Scientist: A loop proline on our target, a TIGR03792 family protein, sits among the aromatic rings of an antibody Fv.

The target is: MSDGFRYTSDERLPVEVLVFDVAPEHVAEFLTVDHEVWTLGEAFIDGADHIPFLSKEVWLDDAHPGRITLTFVWESLDSWQQVGETTLQEALQARFDERFTHPVTLVRAYHEDSNYGIHRWSRFERTD

The starting antibody is: VH: EVQLVESGGGLVQPGGSLRLSCAASGFTFSSYHMVWVRQAPGKGLEWVAFITSGSGSTYYADTMKGRFTISRDNSKNTLYLQMNSLRAEDTAVYYCTRLKKFDNVFEVWGQGTLVTVSS VL: DIQMTQSPSSLSASVGDRVTITCSASSSIENVYWYQQKPGKSPKPWIYRISNLVSGVPSRFSGSGSGTDFTLTISSLQPEDFATYYCQHSTYNSWTFGQGTKVEIK

Modelled complex:
């Protein structure tokens, strides 16, 4: 590796951030079901030839047990809109509800409507 | 059309029991969390009981614990509230409500059923 | 337990007036929800997560606030806006309502 890092800038990638609260004892179950239903279901859409998001990260907050933050960097506005298609969203929601029957509260959301409000302008990442 | 219709209210003496029902239609009942909310005459809103989707965990306001039982029969699309050891302060209109998915807003309400507890 | 206190308990206003209703929490909270209830009717959801209007709610309504203090504002009161408004706080499994604010015609 010549430089040990990669830096990209002047980007306009859609970002999505969702914050949920669940009972602390149900966090592990939420993480499992989210990965198996939402993450995989949105990553591997029938008829798509690649994953429509560049990354999804799940963050936990030690100061707020039971709080779960989901972050996405989407490949494009078009990719985000394709995943947001009502039929897919309803199907994934139904599968999630079947497996995770505990209370969930949406605390905060960015990019809740059809237009994104925040975007990734740059990324510095270590490659070694 | 999404509808919730409560029934089973009426006049009951203190210490008595009553079972409320809520018939749900127009949506997949088993996939929604359901809540009972009450309103005493001329007063504000008060949360009573909460049941999650499926076969459901149950949660109660402190003043109702041990006296009220929320349940659901998903095969009949019906929510229930069993009220025991009724007191005069339980006099209220009881509303059946459906929560919005992933949000703690009461998005659908029934018309309510009146429970009157008096001697 | 969080207590929610609305102010005022009631107000009289004329069509066209700007109306502000406040909701105060006993300690800091993340979100507040608002409901409209007309006499003899069930409540309707009106504003969710502080400032988001429920579909069909007129744009003359707005919500704001943070910490312990939250407001619902009607920029120009209309005849159909005369109702009782309730604020609400919740956790993932419990709910608390304010006592309500009745908006009456002057």
């Amino acid at each position: 590796m010549s430089d040990g890092f990669r830096y990209t800038s002047d980007e306009r990638l859609p970002v999505e951030v969702l914050v949920f609260d669940v009972a602390p004892e149900h966090v592990a179950e939420f993480l499992t079901v989210d990965h198996e239903v939402w993450t995989l279901g949105e990553a591997f859409i029938d008829g798509a030839d690649h994953i429509p998001f560049l990354s999804k990260e799940v963050w936990l907050d030690d100061a707020h047990p039971g709080r779960i933050t989901l972050t996405f960097v989407w490949e494009s506005l078009d990719s985000w809109q394709q995943v947001g298609e009502t039929t897919l969203q309803e199907a994934l929601q139904a599968r999630f509800d079947e497996r995770f029957t505990h209370p969930v509260t949406l605390v905060r959301a960015y990019h809740e409507d059809s237009n994104y409000g925040i975007h990734r302008w740059s990324r510095f990442e270590r490659t070694d | 059309e999404v509808q919730l219709v409560e029934s089973g209210g009426g006049l009951v003496q203190p210490g008595g029991s009553l079972r409320l029902s809520c018939a749900a239609s127009g949506f997949t009942f088993s996939s929604y969390h359901m809540v009972w909310v009450r309103q005493a005459p001329g007063k504000g809103l008060e949360w009573v009981a909460f049941i999650t989707s499926g076969s459901g965990s149950t949660y109660y306001a402190d003043t109702m614990k041990g006296r009220f039982t929320i349940s659901r029969d998903n095969s009949k699309n019906t929510l229930y509230l069993q009220m025991n050891s009724l007191r005069a302060e339980d006099t209220a209109v009881y509303y059946c409500t459906r929560l919005k998915k992933f949000d703690n807003v009461f998005e659908v309400w029934g018309q309510g059923t009146l429970v009157t507890v008096s001697s | 337990d969080i207590q929610m206190t609305q102010s005022p308990s009631s107000l009289s206003a004329s069509v066209g007036d700007r109306v502000t209703i406040t909701c105060s929490a006993s300690s800091s909270i993340e979100n507040v929800y608002w409901y409209q209830q007309k006499p003899g009717k069930s409540p309707k959801p009106w504003i969710y997560r502080i400032s988001n209007l429920v579909s069909g709610v007129p744009s003359r309504f707005s919500g704001s606030g943070s910490g312990t203090d939250f407001t619902l504002t009607i920029s120009s009161l209309q005849p159909e806006d005369f109702a009782t408004y309730y604020c609400q706080h919740s956790t993932y499994n419990s709910w608390t309502f304010g006592q309500g604010t009745k908006v009456e015609i002057k």

Colleague: That is Pro103, touched by heavy Phe50, heavy Tyr59 and light Tyr92. Numbering is sequential along each chain, and residues not marked heavy or light are the target's. All structures and binding changes here are computed, not measured.

Scientist: Tell me whether heavy Thr52→Leu + light Tyr48→Asn + light Tyr92→Trp binds better or worse than the template, our best design so far.

Colleague: Far worse, by prediction. In the template, heavy Thr52 hydrogen-bonds to Thr101's backbone, light Tyr92 touches Val22, Ala23 and Pro103, and light Tyr48 has no stable contact. The variant cannot be placed reliably, so its contacts are unknown.

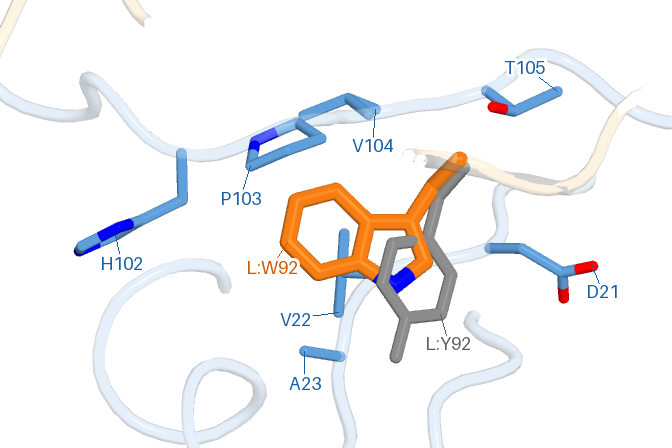
Light Tyr92→Trp is overlaid near Val22 and Pro103, with the old side chain gray, the new orange and the target blue. Each close-up shows one of several predicted models, with close polar atoms joined by dashes; the discussion ignores those that don't recur across predictions.

Scientist: Does heavy His33→Thr + heavy Phe102→Leu + heavy Asp103→Leu compromise recognition?

Colleague: Yes, predicted recognition suffers severely, leaving no trustworthy structure. Heavy Phe102, in CDR-H3, nestles against Phe20, Phe96 and Val104, while the other two only graze the target. Leucine may fill that hydrophobic patch poorly.

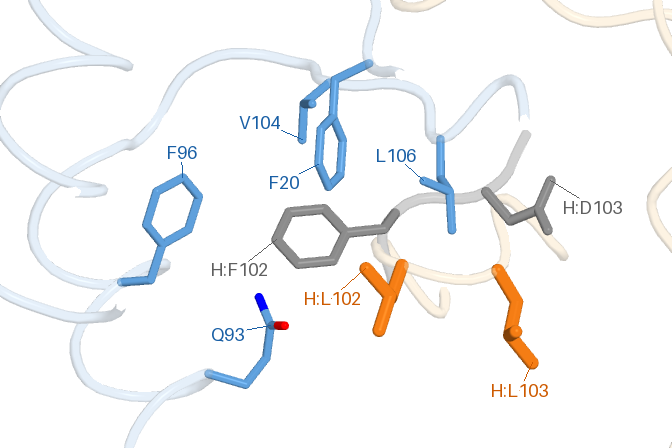
Heavy Phe102→Leu + heavy Asp103→Leu appear beside Phe20, Phe96 and Leu106.

Scientist: Give a verdict on light Asn31→Leu + light Arg49→Trp: tighter, looser or the same?

Colleague: Much looser in the model, with no clear placement. Leucine's side chain cannot reproduce light Asn31's hydrogen bond to Val107's backbone, nor tryptophan light Arg49's salt bridge with Glu112. Either loss could matter.

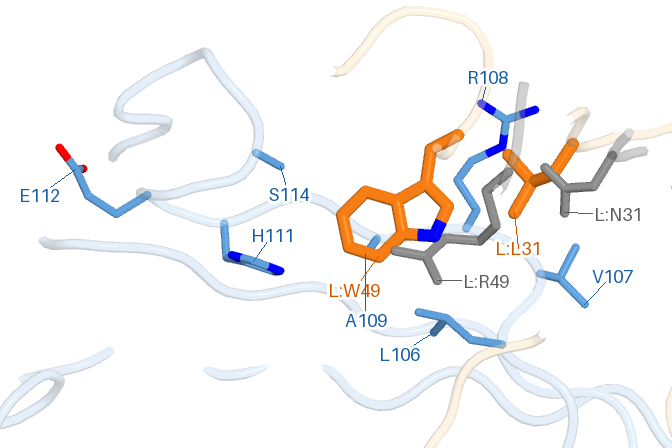
Light Asn31→Leu + light Arg49→Trp appear with Val107 and Glu112.

Scientist: Does heavy Phe50→Val + heavy Phe102→Pro make the antibody stickier?

Colleague: No, it is predicted to be far less sticky, and its position is uncertain. Valine removes a ring from Pro103. Proline lacks both the aromatic ring and the amide hydrogen, perhaps disrupting heavy Phe102's backbone pairing with Leu106.

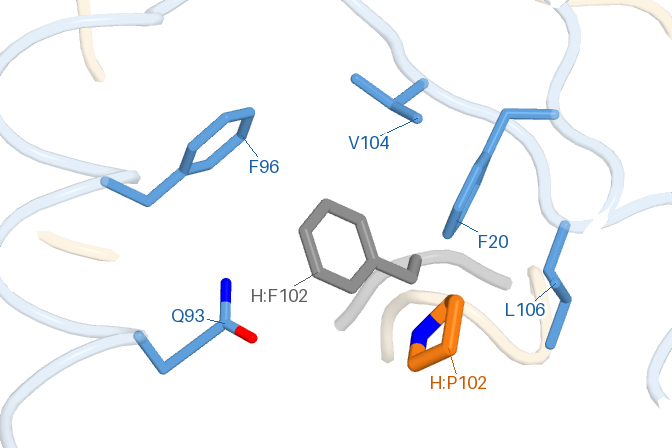
Heavy Phe102→Pro is overlaid near Phe20 and Leu106.

Scientist: Is heavy Ser53→Thr + heavy Asn104→Leu + light Tyr92→Asp better or worse?

Colleague: Computed binding is far worse, without a dependable complex. Heavy Ser53 is peripheral, and heavy Asn104 rests on Thr105. Replacing light Tyr92 brings charge to a nonpolar patch, a plausible cost that this step doesn't isolate.

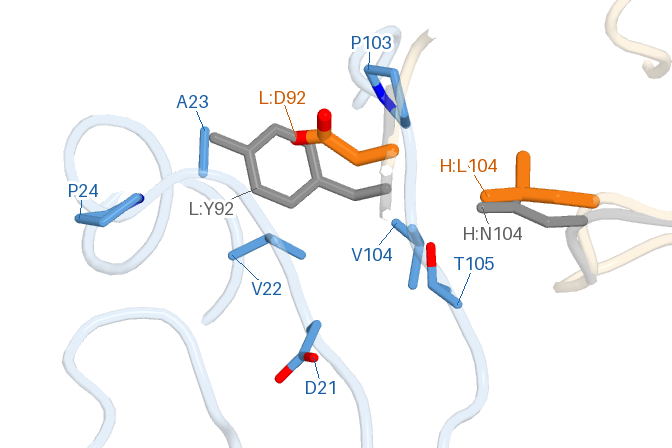
Light Tyr92→Asp + heavy Asn104→Leu appear with Val22, Pro103 and Thr105.

Scientist: Does heavy Ser57→Thr + light Tyr48→Ala compromise recognition?

Colleague: Yes, greatly, and the prediction settles on no arrangement. Heavy Ser57 only brushes His102, and light Tyr48, in the framework, makes no lasting contact, so the contacts don't explain it.

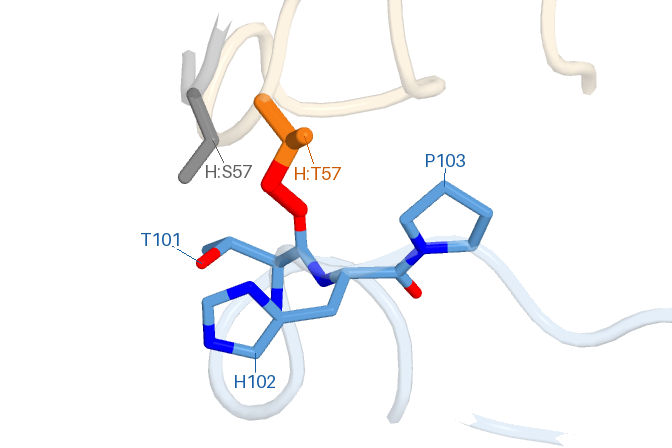
Heavy Ser57→Thr appears near His102.

Scientist: Tighter, looser or the same for heavy Tyr32→Lys + heavy Ser55→Asp + heavy Glu107→Asp?

Colleague: Tighter, as modelled, so this becomes the template. None of the old residues holds the target steadily. Now heavy Lys32, in CDR-H1, forms a salt bridge with Asp97, heavy Asp55 skims Thr101 and His102, and heavy Asp107 stays unengaged. Heavy His33 and heavy Lys101 gain hydrogen bonds to the target's backbone, while heavy Thr52 loses its own. The charge pairing may help most, but the mutations come together.

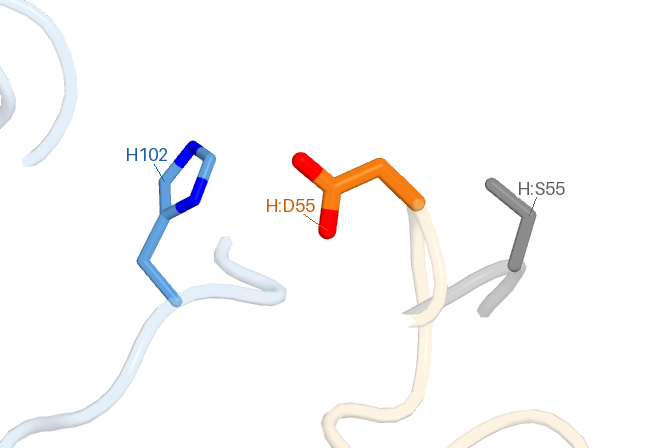
Heavy Ser55→Asp appears near His102, with the old antibody overlaid on the new pose.

Scientist: Does heavy Thr52→Gln + light Tyr48→Arg + light Arg49→Ala make it stickier?

Colleague: No, expect it to be much less sticky, with no reliable structure. Alanine cannot match light Arg49's reach to Leu106, Val107 and Glu112, and arginine next door apparently doesn't compensate. Glutamine may also crowd Pro103, where heavy Thr52 rests.

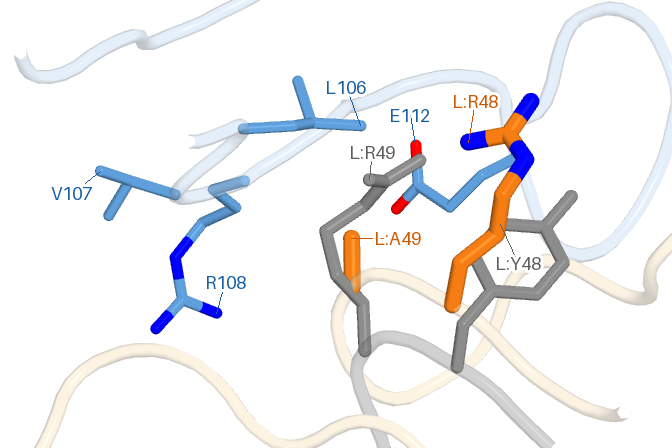
Light Tyr48→Arg + light Arg49→Ala appear with Leu106 and Glu112.

Scientist: Tell me whether heavy Phe102→Tyr + light Arg49→Ser + light Tyr92→Trp binds better or worse.

Colleague: Neither; predicted binding looks about equal, and the template stays. Heavy Tyr102 keeps Phe20 and the Leu106 backbone bond, loses Phe96, and adds hydrogen bonds to Gln93, Asp97 and Val104. Light Trp92 still covers Pro103, but light Ser49 gives up the Glu112 bridge. Gains may offset losses.

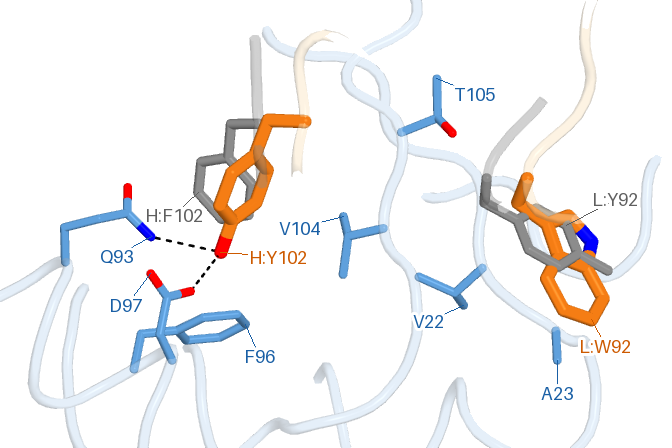
Heavy Phe102→Tyr + light Tyr92→Trp appear with Val22, Gln93 and Asp97.

Scientist: Does heavy Lys100→Glu + heavy Lys101→Gly + heavy Phe102→Arg compromise recognition?

Colleague: Yes, modelled recognition declines. Heavy position 100 stays out of steady contact. Glycine loses heavy Lys101's bridge to Asp97 and its bond to Phe100's backbone. Heavy Arg102 keeps the backbone pairing and reaches Trp38 but leaves Phe96, and its charge probably suits this greasy patch poorly.

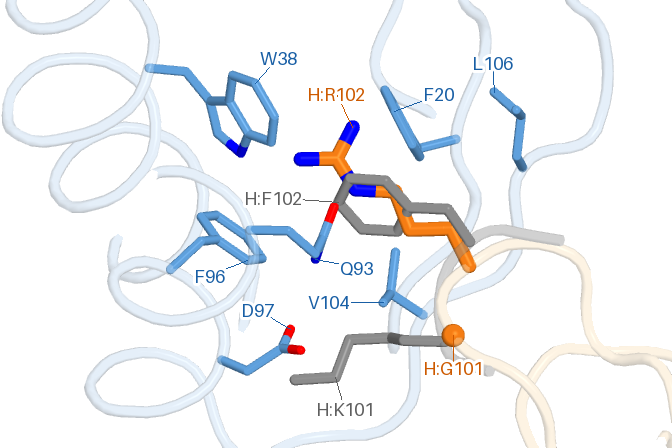
Heavy Lys101→Gly + heavy Phe102→Arg appear with Trp38, Phe96 and Asp97.

Scientist: Your verdict on heavy Ser31→Tyr + light Asn93→Val?

Colleague: Predicted binding is tighter, and both mutations join the template. Heavy Ser31 touches only Asp97, whereas tyrosine lies along the helix at Ala94, Asp97 and Glu98, hydrogen-bonding to Glu98. Light Val93 keeps the Pro103 contact with a nonpolar side chain. Either could help, although light Glu30 loses its bridge to Arg108.

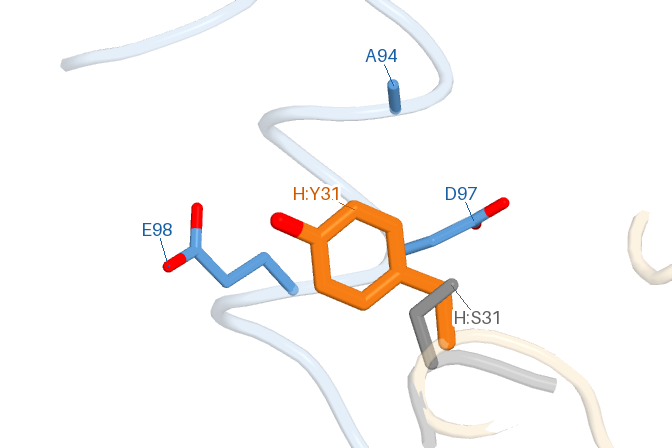
Heavy Ser31→Tyr appears beside Ala94, Asp97 and Glu98.

Scientist: Is it stickier with heavy Tyr31→Lys + heavy Ser53→Phe + light Arg49→Trp?

Colleague: No, far less sticky by computation, and no convincing complex emerges. The ring on the helix and the charge pairing with Glu112 both go, while phenylalanine may be too bulky where heavy Ser53 skirts Asp97 and Thr101.

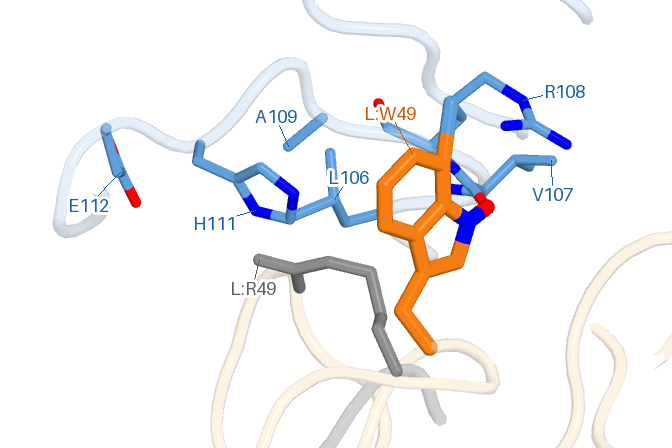
Light Arg49→Trp appears near Leu106 and Glu112.

Scientist: Better or worse with heavy Lys101→His + heavy Asn104→Arg?

Colleague: Far worse in the prediction, with the placement unresolved. Histidine, shorter and mostly neutral, is unlikely to keep the Asp97 bridge. Arginine may not fit where heavy Asn104 hydrogen-bonds to Thr105.

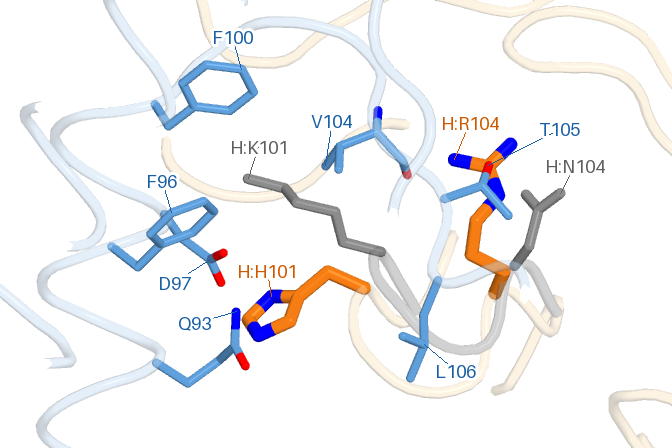
Heavy Lys101→His + heavy Asn104→Arg are overlaid near Asp97 and Thr105.

Scientist: Does heavy Tyr31→Ser + heavy Lys32→Tyr compromise recognition?

Colleague: Yes, predicted recognition falls sharply. Neither restored starting residue engages the target steadily, so the pair's helix packing, Glu98 bond and Asp97 bridge vanish. The other adopted mutations remain, suggesting this pair matters, though their shares are unknown.

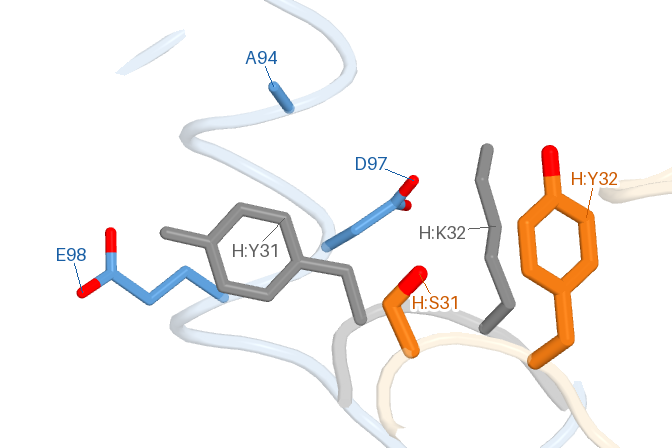
Heavy Tyr31→Ser + heavy Lys32→Tyr appear beside Asp97 and Glu98.

Scientist: Give a verdict on heavy Tyr31→Asn + heavy His33→Gly + heavy Lys101→Trp.

Colleague: Much looser, as predicted, with no credible arrangement. This step probably sacrifices the helix packing, heavy His33's bond to His102's backbone and heavy Lys101's salt bridge.

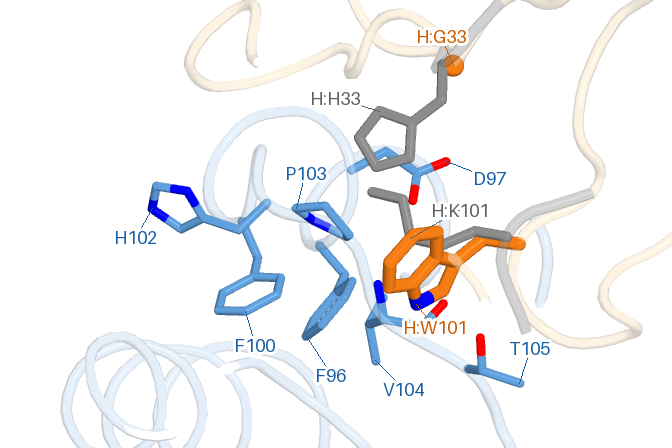
Heavy His33→Gly + heavy Lys101→Trp are overlaid near Asp97 and His102.

Scientist: Which design is best overall?

Colleague: The one carrying heavy Ser31→Tyr + heavy Tyr32→Lys + heavy Ser55→Asp + heavy Glu107→Asp + light Asn93→Val. Its interface is confidently modelled, and its predicted binding is far better than the start's: VH: EVQLVESGGGLVQPGGSLRLSCAASGFTFSYKHMVWVRQAPGKGLEWVAFITSGDGSTYYADTMKGRFTISRDNSKNTLYLQMNSLRAEDTAVYYCTRLKKFDNVFDVWGQGTLVTVSS VL: DIQMTQSPSSLSASVGDRVTITCSASSSIENVYWYQQKPGKSPKPWIYRISNLVSGVPSRFSGSGSGTDFTLTISSLQPEDFATYYCQHSTYVSWTFGQGTKVEIK

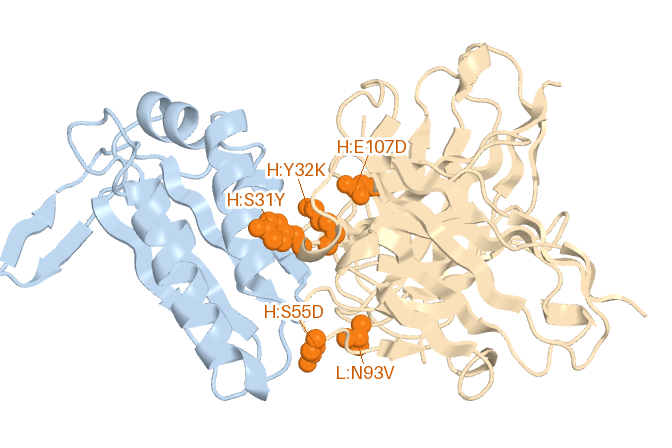
The whole complex shows the target pale blue, the antibody pale orange and the mutated side chains as orange spheres.

Scientist: So what does this target want?

Colleague: The predictions favor tyrosine at heavy 31 along the acidic helix, and lysines at heavy 32 and heavy 101 facing Asp97. They favor an aromatic ring at heavy 102, against Phe20, with its backbone paired to Leu106, and rings around Pro103 from heavy 50, heavy 59 and light 92. Heavy His33, heavy Asn104 and light Asn31 supply hydrogen bonds, and light Arg49 pairs with Glu112. Because mutations come in groups, each preference is an inference, but the predictions argue against stripping those rings, removing the lysines or putting tryptophan at light 49.